The target was a glycerol operon regulatory protein from Nesterenkonia, or possibly one domain of it: MSKDTNRAGVQSVGRAFELIEVLAGQGGAATLSELSIATELPAATVHRLLRTLIDCGYLVQLRDRRYGLSQKLVPLGDVAARRNRR

Its site was largely helical, a hydrophobic surface bordered by arginines. The starting design was an 81-residue minibinder that met it with two helices: SDDDDDDIKILEKSLKDAKKDAKKANKKAAKLLKAASKDDDDDDDDDDDLIDALLAVHITHAIILLISLLYFRVRAAKNGS

Predicted structure:
């Protein structure tokens, strides 16, 4: 049923942000396998998204095959937190 | 207020960084598209490099859009006084 190849780029954006959310929910670090299980995506798909997010500076590669959230997200979260309290 | 000015500075820096990332992604995608058009014989492409570059373009522009929306919301709140 997955014939929407024209939508691959849009779906990939949603999947990239899902990976950020899953990482946050798992304490900020996870392995490729853990992310693949949590998102229900194939490992190759997750690895491609991770590489792209690392290249964009929103994820970092850690030791022991883990991936983590970049500190680049901290100031954005601080602004969002201040705005949402009002 | 001072909190609004600090938020604006944070968002301006983040937007500058995101635009830099998007420019890098656009350049990589354009280079790969140009190389593909010159190479016309066995363009079987598993296209992994091109797919990667197009993914980066989509993600970086989504990030710019999200930061810009937050930036304009903060700016509108400051200017609405």
């Amino acid at each position: 049923m997955s014939k929407d190849t024209n939508r691959a780029g849009v779906q990939s954006v949603g999947r990239a942000f899902e990976l950020i959310e899953v990482l946050a929910g798992q304490g900020g670090a996870a392995t490729l396998s853990e992310l693949s299980i949590a998102t229900e995506l194939p490992a190759a798909t997750v690895h491609r998204l991770l590489r792209t997010l690392i290249d964009c500076g929103y994820l970092v590669q850690l030791r022991d095959r883990r991936y983590g959230l970049s500190q680049k997200l901290v100031p954005l979260g601080d602004v969002a937190a201040r705005r949402n309290r009002r | 207020s001072d909190d609004d000015d600090d938020d604006i500075k944070i968002l301006e820096k983040s937007l500058k960084d995101a635009k830099k990332d998007a420019k890098k992604a656009n350049k990589k995608a354009a280079k790969l598209l140009k190389a593909a058009s010159k190479d016309d014989d066995d363009d079987d492409d598993d296209d992994d490099d091109l797919i990667d570059a197009l993914l980066a373009v989509h993600i970086t522009h989504a990030i710019i859009l999200l930061i810009s929306l937050l930036y304009f919301r903060v700016r509108a709140a400051k200017n609405g006084s």

Nothing was measured in a laboratory, and every structure and outcome here was computed. Each mutant was made from, and compared with, the best design so far, called the template.

The first mutant, I51E with L65A, was predicted to be neutral. On the binder's second helix, I51 had rested against target R48, while L65 had no steady partner. The mutant could not be placed reliably, leaving its contacts unknown, and neither edit was kept.

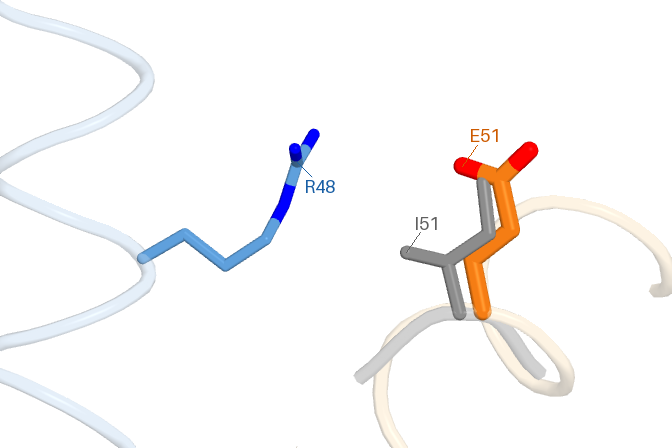
Binder edit I51E beside target R48, with the old side chain gray, the new one orange and the target blue. Dashes in these pictures mark polar contacts in a single prediction; the text goes by what most predictions agree on, which may be fewer bonds.

D7W with D52M was predicted to weaken binding. Binder D7, on the first helix, had formed salt bridges with target R82 and R83, and binder D52 with target R48 and R51. Losing these charge pairs may explain the result, though the mutant's placement was uncertain.

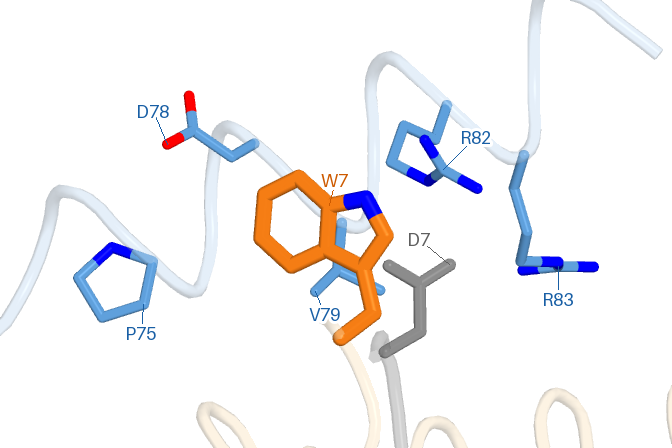
Binder edit D7W near target V79, R82 and R83.

I63F with L69S was predicted to be beneficial and became the template. Binder I63 had touched target Y58, whereas the phenylalanine also reached target F17 and L73, and binder A62 gained contact with target F17. Binder position 69 had no steady contact before or after. The larger ring plausibly filled a hydrophobic, partly aromatic pocket, although the edits were not tested separately.

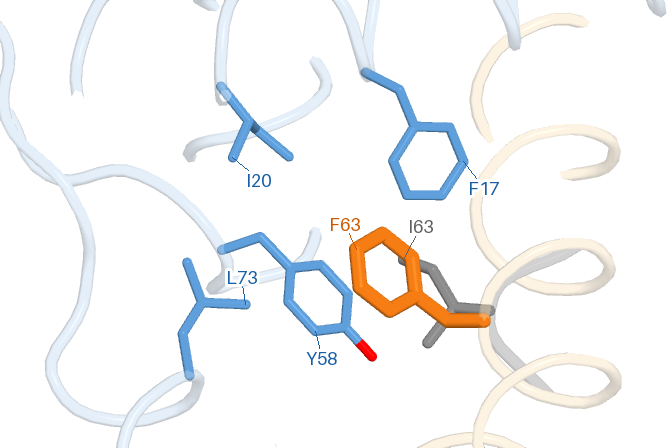
Binder edit I63F among target F17, Y58 and L73.

Together, D7Y, D52E and H58N were predicted to be severely damaging. Binder D7 and D52 had paired with target arginines, and binder H58 had lain against target G9. Tyrosine removed a charge, glutamate lengthened an acidic side chain and asparagine replaced a ring, but no dependable structure showed which mattered.

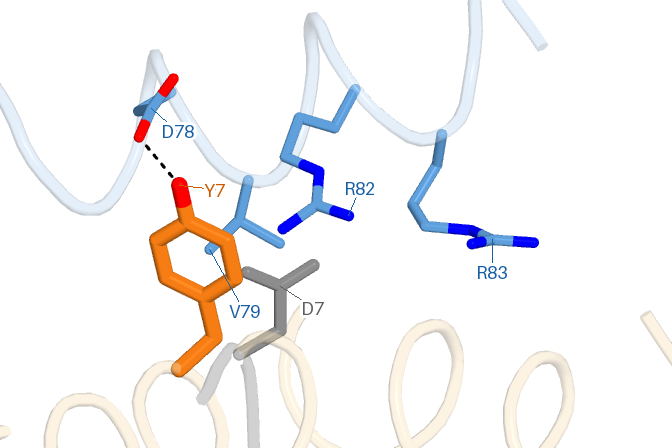
Binder edit D7Y with target V79, R82 and R83.

I10L with I67L was predicted to weaken binding greatly. Binder I10 had contacted target P75, and binder I67 target L76; the new contacts could not be established. Leucine is about as hydrophobic as isoleucine but branches differently, so shape may have mattered at one or both positions.

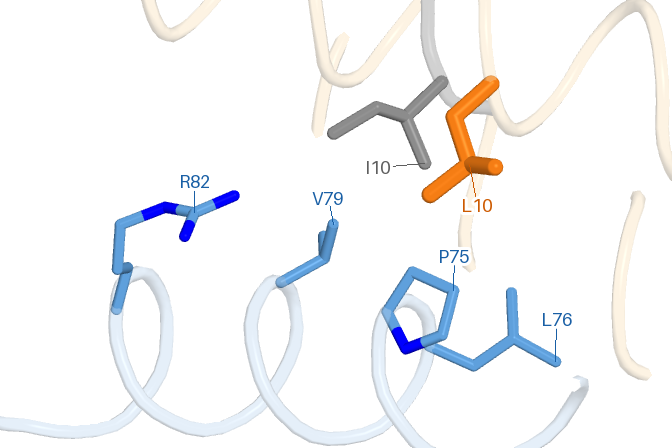
Binder edit I10L near target P75, L76 and V79.

The mutant carrying D3E and I51E was predicted to be tolerated, and the template stayed unchanged. Binder position 3, previously without a steady partner, formed a salt bridge with target R86, and binder position 51 traded packing against target R48 for a salt bridge. Such pairs may gain little when water competes for the charges.

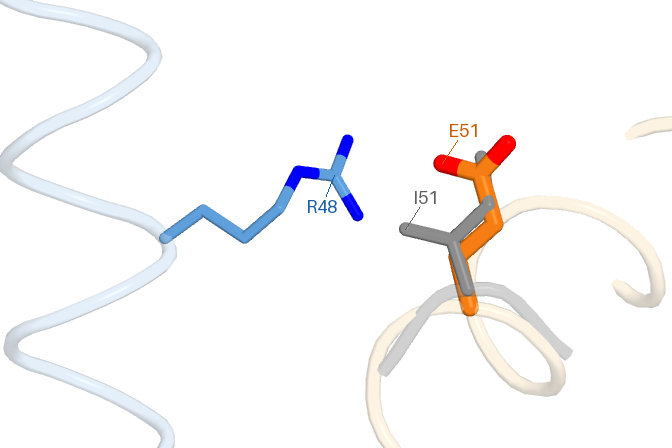
Binder edit I51E next to target R48.

Combining I10Q, H58Y and V74W was predicted to be strongly deleterious. The original binder residues had touched target P75, G9 and R83, respectively. Added polarity at the first contact or crowding at the others could have been responsible, but the mutant had no trustworthy placement.

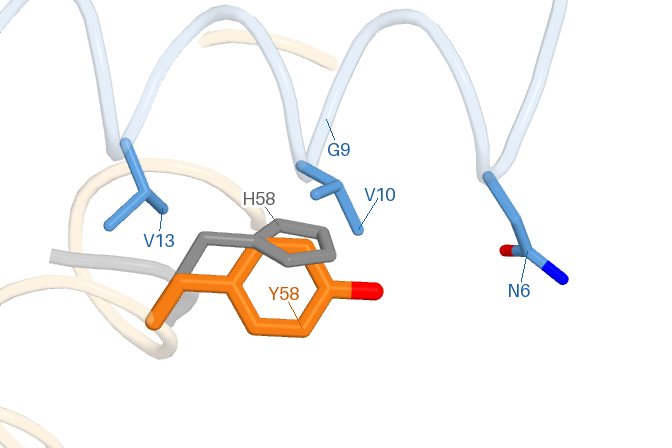
Binder edit H58Y near target G9, V10 and V13.

D48Q with A62I was predicted to strengthen binding, and both edits were carried forward. Binder Q48 lay against target R48 without the former salt bridge, and binder I62 kept alanine's contact with target F17 but not V13. Binder I51, D52 and L55 lost interactions with target R48, while binder L50, I51 and L54 picked up target T5, A8 and M1, respectively. This suggested that the second helix had settled toward the target's N-terminus, a shift attributable to neither edit alone.

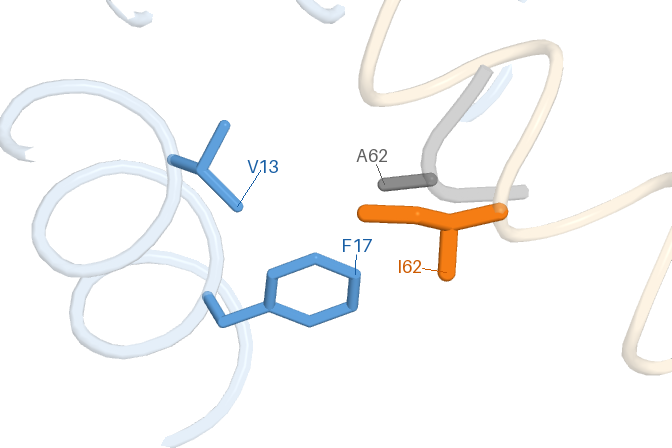
Binder edit A62I beside target V13 and F17.

For S14F with V74F, binding was predicted to weaken sharply. Binder S14 had only grazed target L76, and binder V74 had leaned on target R83. There may have been too little room for an aromatic ring at one or both sites, though no reliable complex emerged to show it.

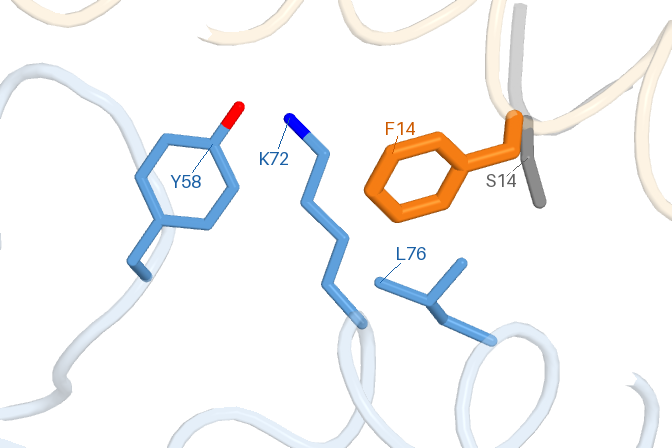
Binder edit S14F near target Y58, K72 and L76.

D3E with D21A was predicted to be advantageous, giving a new template. Binder E3 now brushed target R82 and R83, while binder A21 gave up a salt bridge with target K72 and lightly touched target C56. Elsewhere, binder D7 and S14 gained packing against target R83 and L76, binder D49 paired with target R48, and binder F63 lost a contact with target L76. D3E had appeared in a neutral mutant, so removing the charge at position 21 may have helped, but the backgrounds differed.

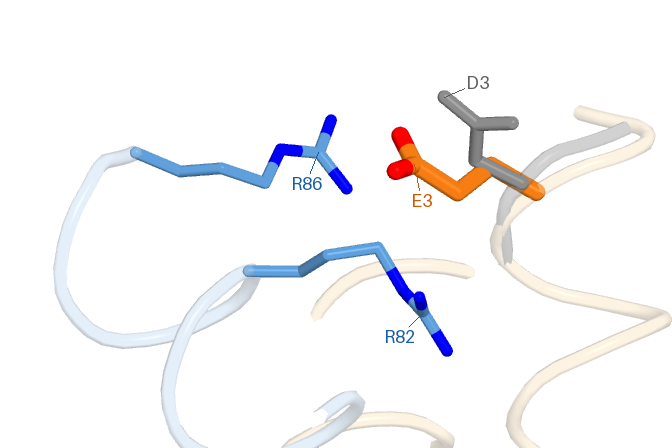
Binder edit D3E with target R82 and R86.

H58E with R73Q was predicted to be deleterious. Binder H58 had covered target V10 and V13, whereas glutamate reached only V13. Binder position 73 moved its faint contact from target N84 to R83, and the recent gains at binder D7, S14 and D49 disappeared. A charge beside valines was a plausible liability.

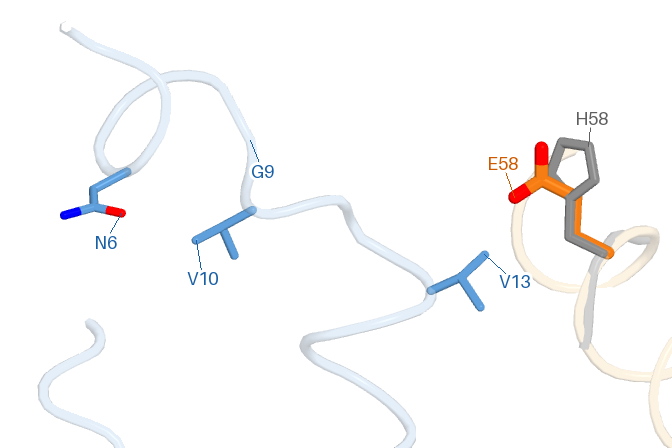
Binder edit H58E beside target V10 and V13.

Pairing H58E with L70Y was predicted to weaken binding. Binder Y70 kept leucine's contacts with target V79 and R83, added target A80 and hydrogen-bonded to target N84, as did binder R73. However, binder E58 again missed target V10, binder L50 and I51 left target T5, and binder D49 lost its salt bridge. Suspicion fell on H58E, common to both mutants, though it was never tested alone.

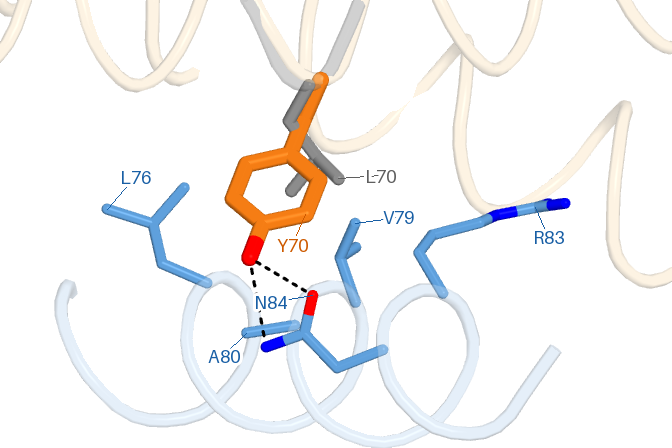
Binder edit L70Y among target V79, A80, R83 and N84.

Q48D with L70F was predicted to be highly damaging. Binder D48 stayed against target R48 and added a backbone hydrogen bond to it. Binder F70 gained target A80 but had no hydroxyl to offer target N84. Binder F63 regained target L76, and binder L55 lost target A16. These modest changes did not explain so large a decline.

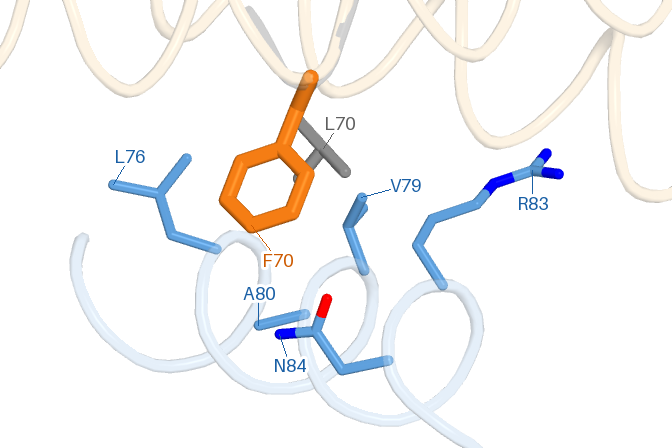
Binder edit L70F among target V79, A80, R83 and N84.

The combination of S14G, L65S and L70Y was predicted to strengthen binding and became the template. Glycine loosened binder position 14's contact with target L76, and binder position 65 remained without a steady partner. Binder Y70 exchanged target V79 for A80, kept target R83 and hydrogen-bonded to target N84. Tyrosine's ring and hydroxyl may have suited this partly polar edge, its earlier appearance perhaps masked by H58E, but the accompanying edits could also have contributed.

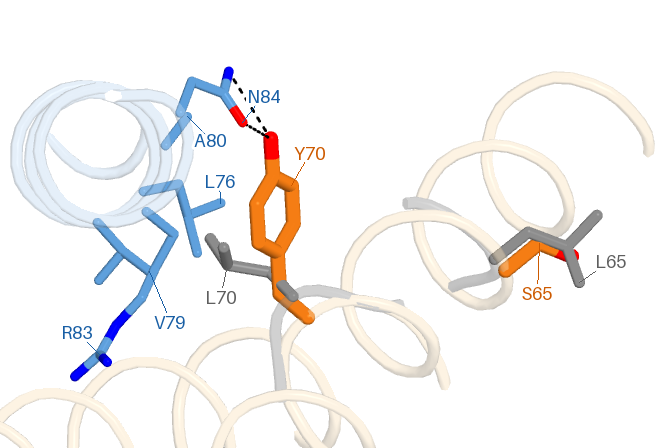
Binder edits L70Y and L65S, with target A80, R83 and N84.

D45Y, F63N and I67V together were predicted to weaken binding drastically. Binder D45 had merely skimmed target R48, but binder F63 had sat among target F17, Y58 and L73, and binder I67 against target L76. Lost hydrophobic packing was a likely cause, although the mutant could not be positioned with confidence.

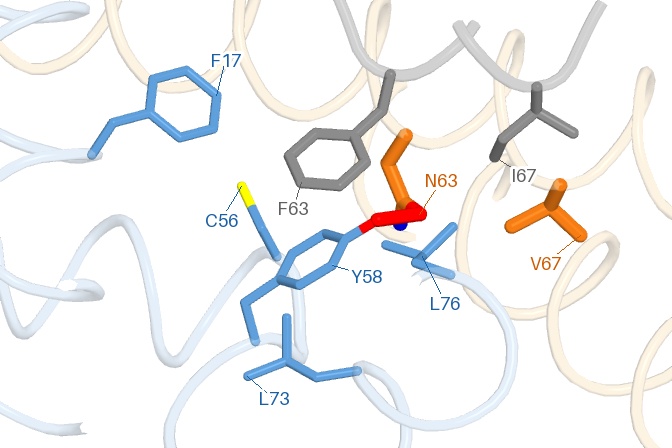
Binder edits F63N and I67V near target F17, Y58, L73 and L76.

I51E with H61S was predicted to be neutral and was not kept. Binder I51's contacts with target T5 and A8 became faint, and binder position 61 had no steady partner either way. Binder L54 lost target M1, and binder I59 lost target F17. The contacts did not reveal why these losses cost so little.

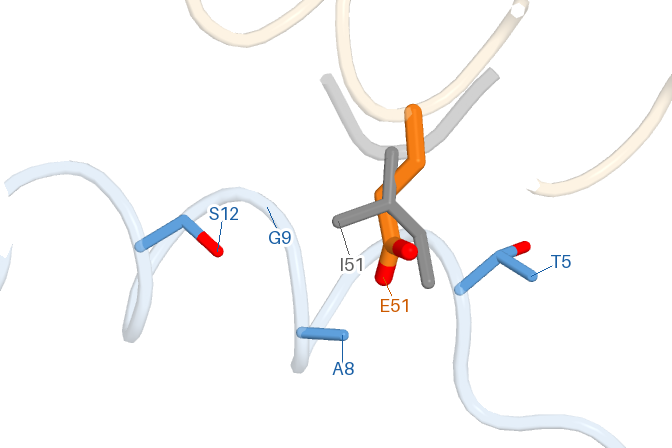
Binder edit I51E near target T5 and A8.

The best design overall carried D3E, S14G, D21A, D48Q, A62I, I63F, L65S, L69S and L70Y. Its interface was modelled confidently, and it was predicted to bind far better than the start: SDEDDDDIKILEKGLKDAKKAAKKANKKAAKLLKAASKDDDDDDDDDQDLIDALLAVHITHIFISLISSYYFRVRAAKNGS

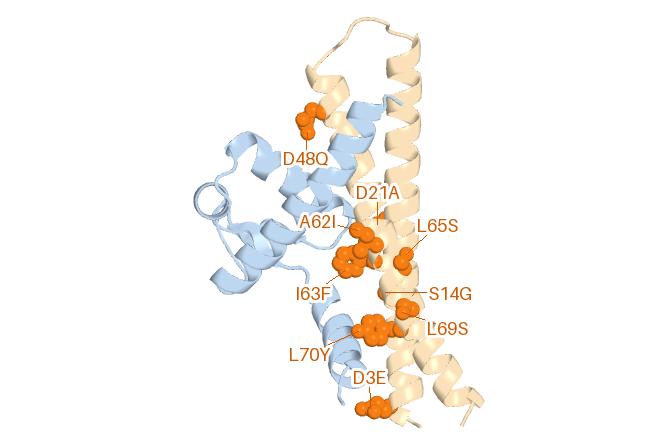
The whole final complex, with the target pale blue, the binder pale orange and side chains that differ from the start as orange spheres.

The predictions favored a hydrophobic center on the binder's second helix: phenylalanine at 63 and isoleucines at 59 and 62 around target F17, supported by binder L55 and I67. Binder I10 added packing against target P75, L76 and V79. At the edges, they favored binder histidine 58 against target V10 and V13, binder tyrosine 70 within reach of target N84, and aspartates at binder positions 4, 7, 49 and 52 facing target arginines. Binder position 51 accepted either isoleucine or glutamate.

They disfavored mutants that removed the charge at binder D7, replaced binder H58, reshaped binder I10 and I67, made binder position 63 small and polar, or put aromatic rings at binder positions 14 and 74. Because the edits always came in groups, each of these preferences remained an inference.